# Designing a minibinder against an Arcicella Hpt domain

Our target is an Hpt domain-containing protein from Arcicella.

Target sequence: MSAISHPLLDSKYLHEIYGGDQSIIQIMFETFLEDSLTTWDEIYLAIEQKDFLKVGALSHQIKPSFSMVGLTQFHAKIQAFENLSKNNSSQEILMANYLELDTQVKEAKKVIETLLSEMN

Starting binder: MSLKEKVKKEKKKKFKKYKKILRRIFKIFKKRQSAGKEFLKLVKLTRKAYRKDMRILDKLGNGEELDEEDEESLEEIKELLEEVGELAAELE

Predicted structure:
């Protein structure tokens, strides 16, 4: 059984948590795609609705999800976005930063989906 | 139903059980900033129980009888999952 390896994923951290158990990793990847990325999409809606408290709350909530699936580089990126939402940034600034980060999130999504397909 | 089919069905049932447990653990730590040691502990306890469950099912699928070590493993699975449940409830 091959180790999980991709530049976007922290392979050492994943092994530390999951010990190479692909069934467990599969469940965690699936949960991230279903639950955490749904929360990510809710941030878009909160920006559209000008609900800046909710933008901050959802950004704060979602940060650990990325780490739990080995996307550890995203923690700092989500933290920076959370800070923007809490420092009175305009809707336009928040949306521009969200969309730029969303490109990276969508890339990570594809990586995880591909790895899941290889596990099945 | 053949032995292989019965064991395959039981493996799917167990996988769904562990999936529910691991999803619960994930959601607990989705909202927490300090998901290090406690998250690792809960995942490791669950993995240990899962491995024991699957090993026992593999033996049964091979037509093997359970021995004393296997019966001890069944009790350990119960204890591990009780600990997971207690710790998870404490964190929720």
């Amino acid at each position: 059984m091959s180790a999980i390896s991709h530049p976007l994923l922290d392979s050492k951290y994943l092994h530390e948590i999951y010990g190479g158990d692909q069934s467990i990793i599969q469940i965690m990847f699936e949960t991230f795609l279903e639950d955490s990325l749904t929360t990510w999409d809710e941030i878009y809606l909160a920006i559209e609705q000008k609900d800046f408290l909710k933008v901050g709350a959802l950004s704060h909530q979602i940060k650990p999800s990325f780490s739990m699936v080995g996307l550890t580089q995203f923690h700092a990126k989500i933290q920076a976005f959370e800070n923007l939402s809490k420092n009175n940034s305009s809707q336009e600034i928040l949306m521009a930063n969200y969309l730029e980060l969303d490109t990276q999130v969508k890339e990570a999504k594809k990586v995880i989906e591909t790895l899941l397909s290889e596990m099945n | 139903m053949s032995l292989k089919e019965k064991v395959k069905k039981e493996k799917k049932k167990k996988f769904k059980k562990y999936k529910k447990i691991l999803r619960r653990i994930f959601k607990i730590f989705k909202k927490r900033q300090s998901a290090g040691k406690e998250f690792l502990k809960l995942v490791k306890l669950t993995r240990k129980a899962y491995r024991k469950d699957m090993r026992i099912l593999d033996k049964l699928g091979n037509g093997e009888e359970l021995d004393e070590e296997d019966e001890e493993s069944l009790e350990e699975i119960k204890e591990l999952l009780e600990e997971v449940g207690e710790l998870a409830a404490e964190l929720e």

Every structure and binding outcome here is computed, not measured.

1. With L22K, F39I and R47Q, the binder is predicted to hold the target far less firmly. In the starting design, L22 and F39 cover greasy target residues, including I17, I24, I27 and M28, while R47 pairs with the target's D21. The mutant cannot be placed reliably, but burying a lysine and giving up a salt bridge could both be costly. The start remains our working design.

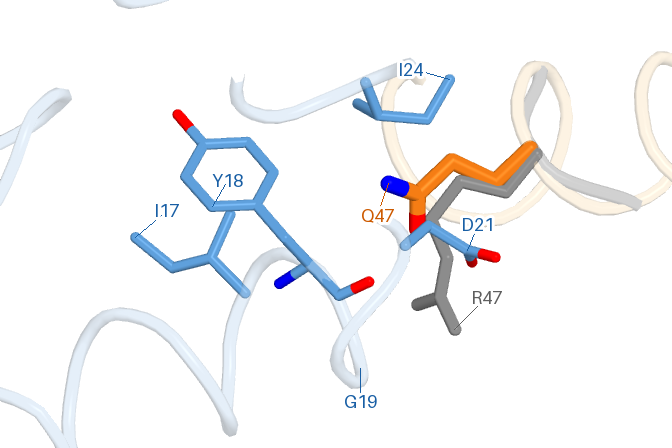
R47Q laid onto the earlier pose, with the old side chain gray, the new one orange, and target residues including I17, Y18 and D21 blue. Dashes in these pictures mark polar contacts in a single prediction; the text follows the consensus of the predictions, so the two can differ.

2. Swapping in F39Y and R47K is expected to leave a weaker binder. Tyrosine adds a hydrogen bond to the target's Y18 but leaves M28. Lysine keeps the charge, yet loses the salt bridge to the target's D21 and the hydrogen bond to its I17 backbone. Arginine's branched tip may reach more partners at once.

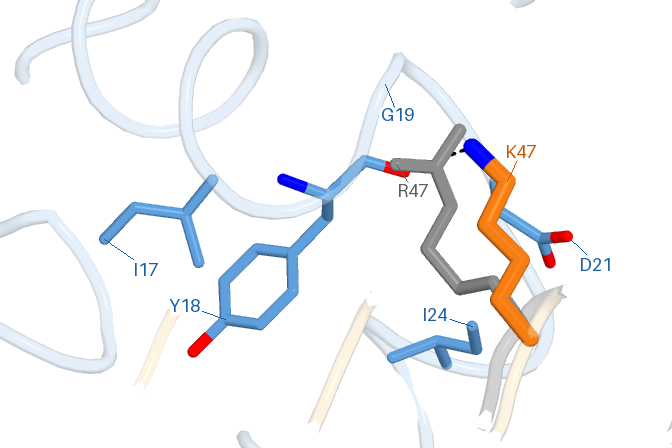
R47K beside target residues I17, Y18, D21 and I24.

3. The computed binding call for L22Y and R32K is a loss. Tyrosine touches the same target residues as leucine, I24, I27 and M28, but the binder's F39 slips off M28. Position 32 makes no lasting contact either way, so crowding by the ring is our likelier explanation.

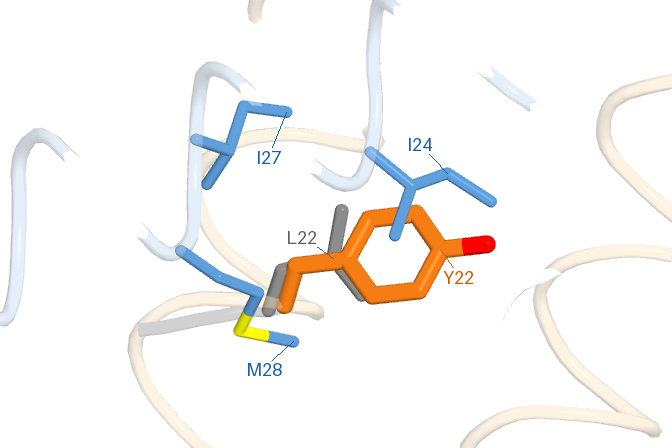
L22Y with target residues I24, I27 and M28.

4. With R23H and F26I, the predicted hold is much looser. R23 normally pairs with the target's E34, and F26 nestles among its M28, T31, F32, S65 and M68. No dependable pose emerges, but a mostly neutral histidine probably weakens that pairing, and isoleucine may underfill the ring's pocket.

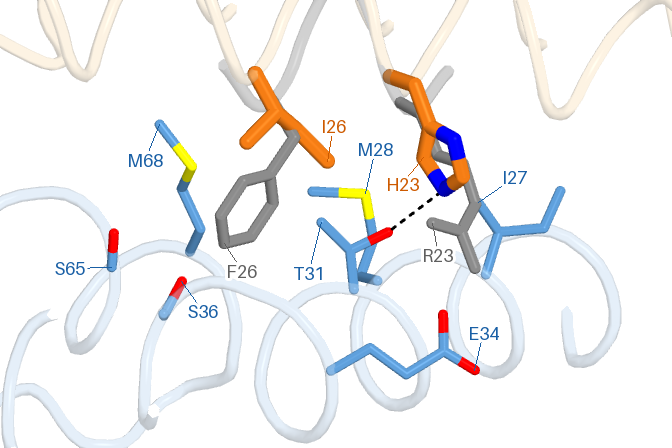
F26I and R23H near target residues M28, T31, E34 and M68.

5. Swapping in K30R and A35L gives a much stronger predicted binder, our new working design. Arginine keeps lysine's bonds to the target's D35 and T39. In the binder's loop, leucine reaches the target's S67 and M68, where alanine has no steady contact, and the binder's Q33 settles against the target's P64. This added packing plausibly helps, though neither mutation is tested alone.

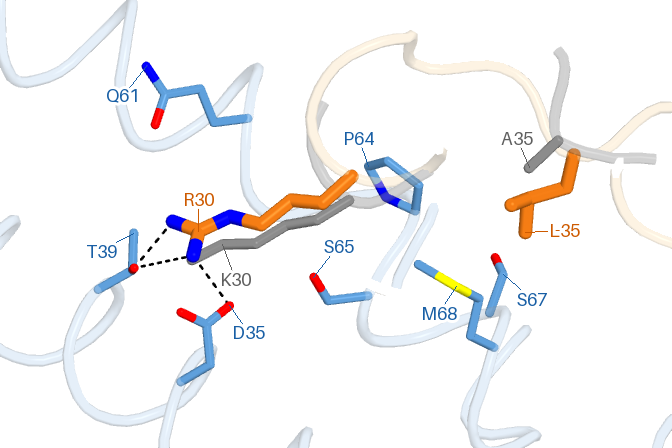
K30R and A35L with target residues D35, T39, P64, S67 and M68.

6. For F15K and R51L, the computed call is a loss. Lysine gives up the ring's packing against the target's I27. Leucine only grazes the target's D21, and the binder's R47 loses its salt bridge there too. We thus remove a greasy contact and two charge pairs, any of which may matter.

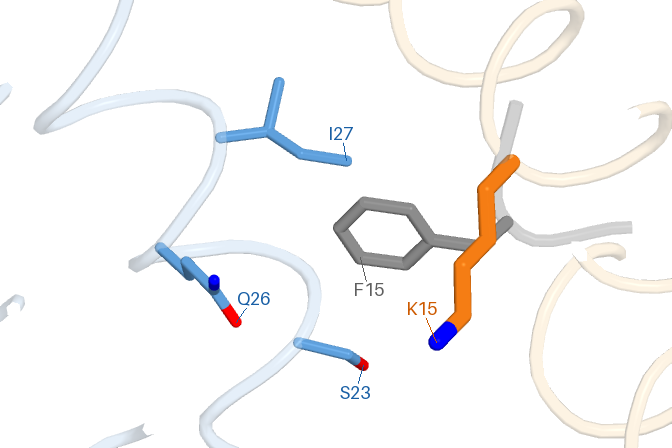
F15K near target residues S23, Q26 and I27.

7. With V43D, Y50F and R51F, the binder is expected to grip far less firmly. In the working design, these second-helix positions respectively cover the target's I17 and Y18, hydrogen-bond to S23 and pair with D21. The mutant's placement is uncertain, but a charge facing greasy surface, a missing hydroxyl and a lost positive charge all seem unfavorable.

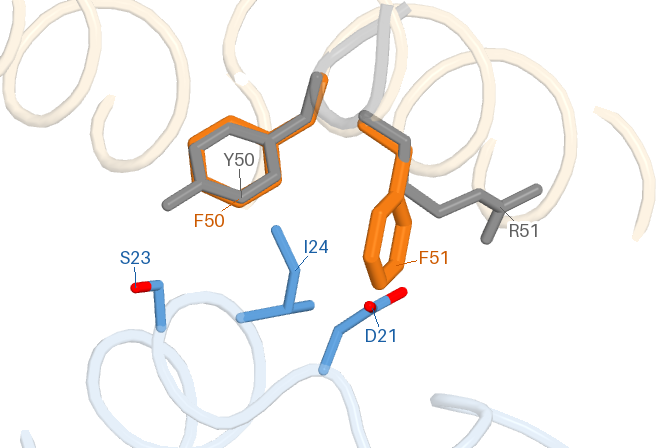
Y50F and R51F laid onto the earlier pose, beside target residues D21, S23 and I24.

8. Swapping in K19H, F29Y and V43M is predicted to leave a far weaker binder. K19 normally lies against the target's I27 and pairs with its E30, F29 touches its M68, and V43 meets its I17 and Y18. Histidine may forfeit the salt bridge, but without a trustworthy pose we cannot apportion the loss.

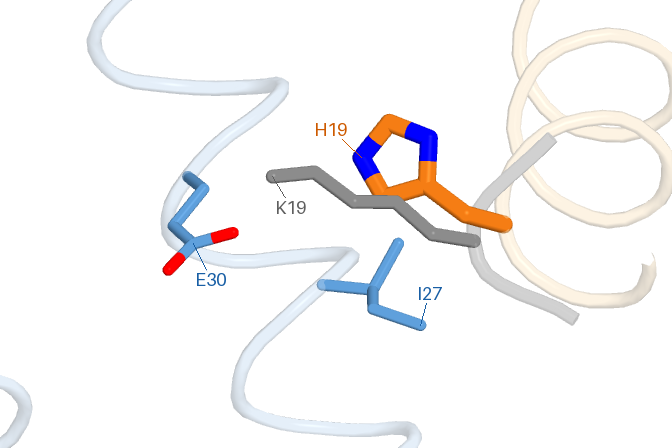
K19H beside target residues I27 and E30.

9. The computed call for F15Y, F26Y and R30K is a gain, and we carry all three forward. Y26 keeps its ring contacts and adds hydrogen bonds to the target's S36 and S65, while Y15 bonds to the target's Q26 and E30. The restored K30 still engages the target's D35 and T39. The new hydroxyls may outweigh the lost contact between the binder's F29 and the target's M68.

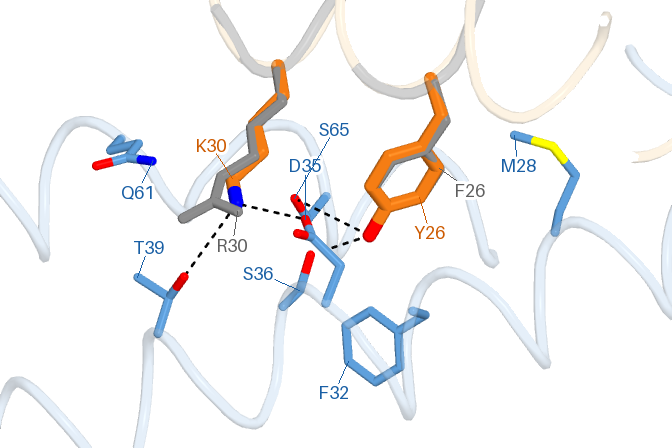
F26Y and R30K with target residues D35, S36, T39 and S65.

10. With L22F and K31R, the modelled binder holds less firmly. Phenylalanine keeps the target's I24 and I27 but misses M28, and the binder's Y15 loses both hydrogen bonds. Position 31 has no steady partner before or after, which again suggests that a ring fits position 22 poorly.

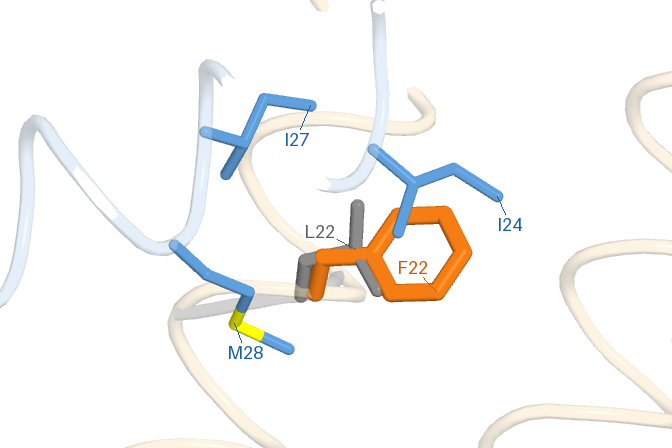
L22F with target residues I24, I27 and M28.

11. Swapping in Y26N, Q33L and L35Q is expected to weaken binding greatly. Asparagine retains only the target's T31 and M68, losing tyrosine's hydrogen bonds. In the loop, L33 drops the bonds to the target's H60 and Q61 backbone, and Q35 leaves its P64, S67 and M68. Polar side chains seem poor substitutes at positions 26 and 35.

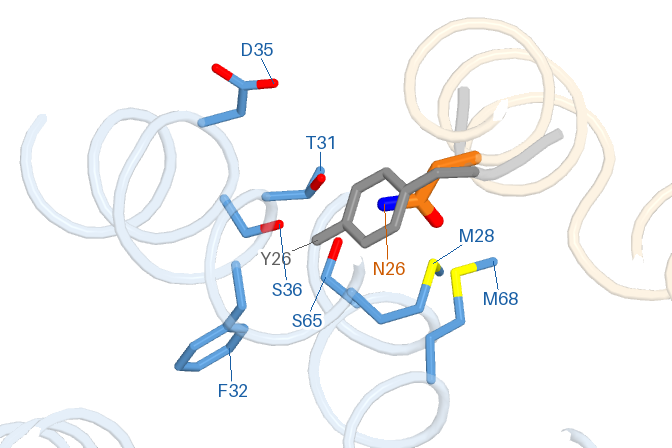
Y26N among target residues M28, T31, F32, S36, S65 and M68.

12. For L22F and S34E, the predicted call is a loss. Phenylalanine again misses the target's M28, and the binder's R47 loses its salt bridge to the target's D21. Loop position 34 makes no lasting contact in either form, so suspicion falls on the ring.

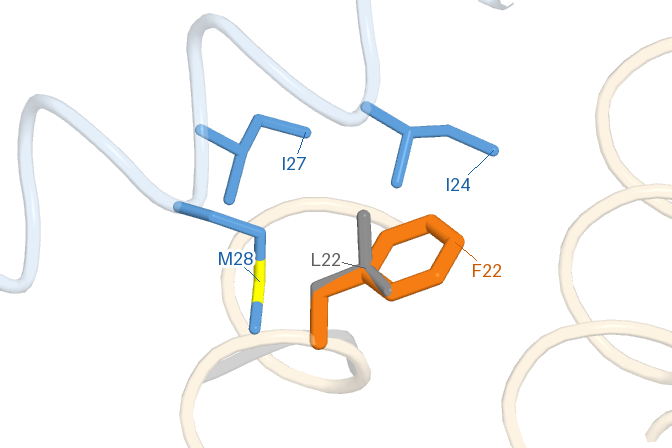
L22F beside target residues I24, I27 and M28.

13. With L22F and L40Y, the predicted grip loosens. F22 once more misses the target's M28, and the binder's Y15 loses its hydrogen bonds. On the second helix, leucine's packing against the target's I17 gives way to a tyrosine that merely brushes E16. Either ring could contribute.

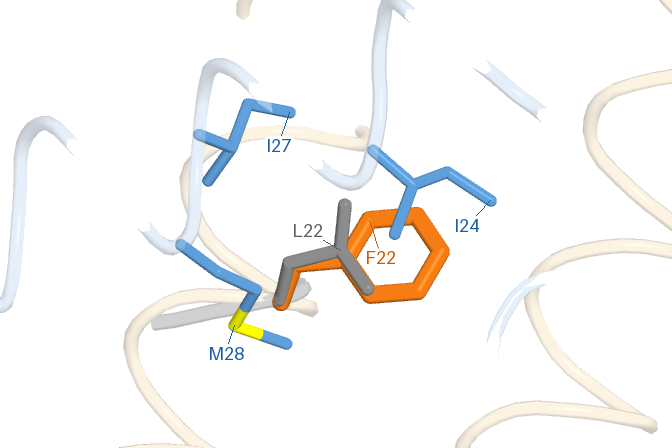
L22F near target residues I24, I27 and M28.

14. Swapping in Q33G and S34E leaves a stronger predicted binder, which becomes the working design. Glycine gives up glutamine's hydrogen bonds to the target's H60 and Q61 backbone, glutamate only skims P64, and the binder's Y15 loses its hydrogen bonds. Meanwhile, the binder's K30 gains packing against the target's D35, S36 and T39. The contacts do not readily explain the gain; perhaps a more flexible loop lets the first helix settle.

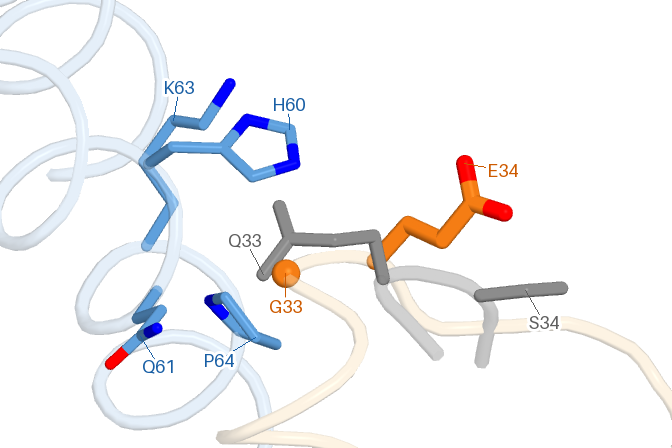
Q33G and S34E near target residues H60, Q61, K63 and P64.

15. The computed call for Y26F and L35M is essentially no change, so the working design stays. Phenylalanine keeps the ring contacts but loses the hydrogen bonds to the target's S36 and S65. Methionine covers the target's P64 and M68 and adds S67. The ring probably matters more than its hydroxyl, unless methionine is compensating.

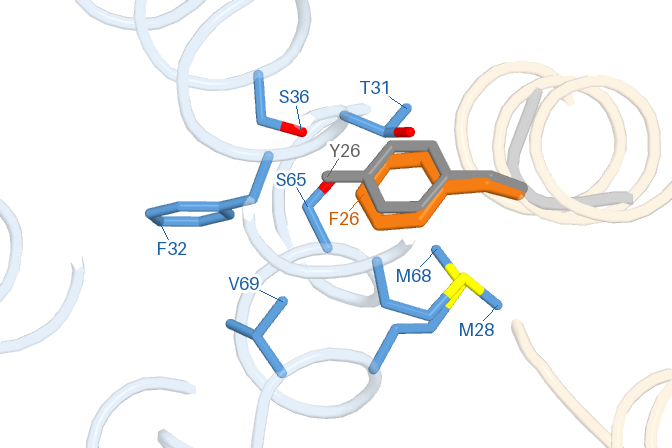
Y26F among target residues M28, F32, S36, S65 and M68.

16. With R47Y and R51E, the binder is predicted to hold less firmly. Both salt bridges to the target's D21 disappear. Tyrosine hydrogen-bonds to that aspartate but loses arginine's bonds to the target's I17 and Y18 backbone. Glutamate finds no steady partner, plausibly because like charges repel.

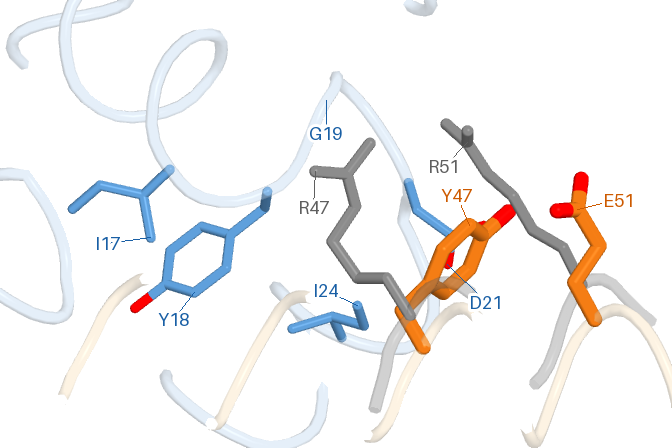
R47Y and R51E with target residues I17, Y18, D21 and I24.

17. Swapping in E34M and L40Y is expected to leave a much weaker binder. Locally, little explains it: methionine loses a glancing touch on the target's P64, and tyrosine still meets I17. Farther away, the binder's Y26 loses the target's M28 and F32, suggesting a poorer seat in the pocket, even as the binder's Y15 regains its hydrogen bonds.

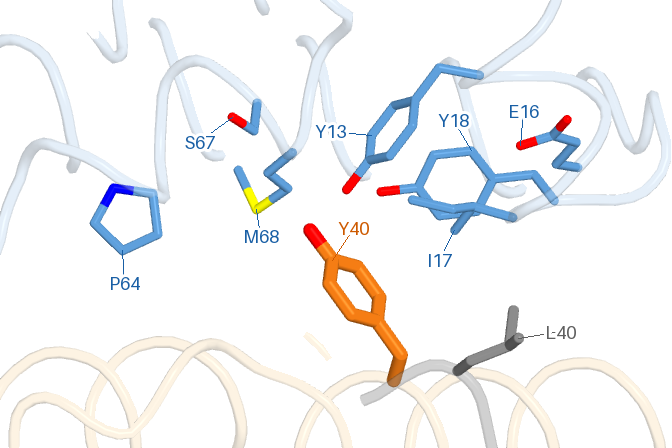
L40Y with target residues Y13, E16, I17 and Y18.

18. For Y26V, V43W and K44D, the computed call is a large loss. Valine gives up the target's F32 and both serine hydrogen bonds, tryptophan trades its I17 for I24, and aspartate loses a faint touch on its E16 and I17. The binder's K30 also loses its salt bridge to the target's D35. Too little bulk at 26 and too much at 43 may together unseat the binder.

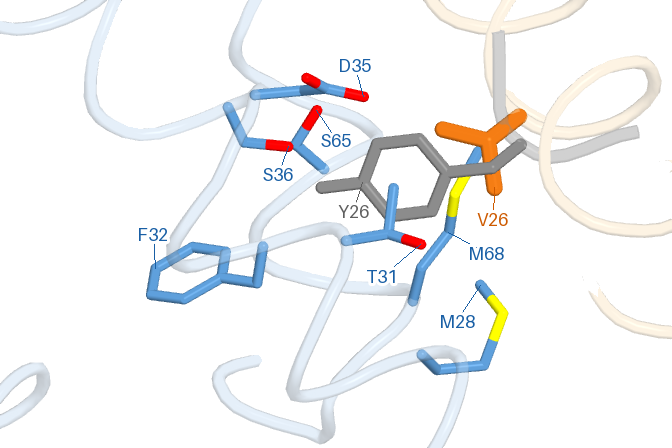
Y26V among target residues M28, T31, F32, S36, S65 and M68.

Our best design is therefore mutant 14, which differs from the start by F15Y, F26Y, Q33G, S34E and A35L. It is predicted to bind far more strongly than the start, with a confidently modelled interface.

Final sequence: MSLKEKVKKEKKKKYKKYKKILRRIYKIFKKRGELGKEFLKLVKLTRKAYRKDMRILDKLGNGEELDEEDEESLEEIKELLEEVGELAAELE

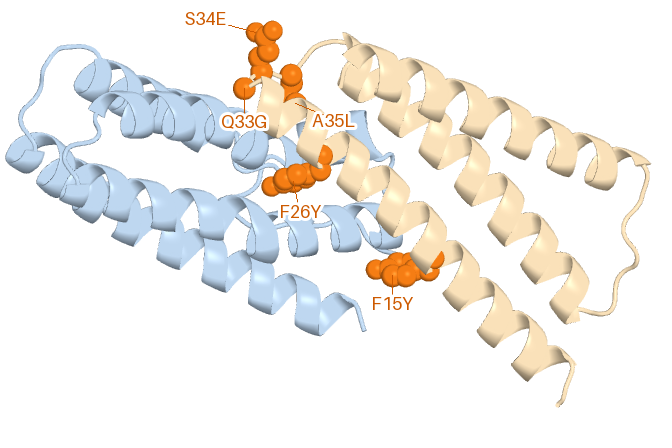
The final complex, with the target pale blue, the binder pale orange and side chains that differ from the start as orange spheres.

So what does this target want? Our mutations come in groups, so preferences at single positions are inferences. The predictions favor a greasy center: tyrosine or phenylalanine at binder position 26, among the target's M28, F32 and M68; leucine at 22, against its I24 and I27; and leucine or methionine at 35, over its P64 and M68. The binder's F39, L40 and V43 cover the target's I17, and an aromatic residue at 15 covers its I27.

Around that center, they favor positive side chains facing the target's acids: arginines at 47 and 51 for D21, lysine or arginine at 30 for D35, lysine at 19 for E30, and arginine at 23 for E34. In the binder's loop, they favor G33 together with E34, despite little direct contact.

They disfavor rings or charge at binder position 22, smaller nonaromatic residues at 26, tyrosine at 40, extra bulk or charge at 43, and replacing the arginines that face the target's D21.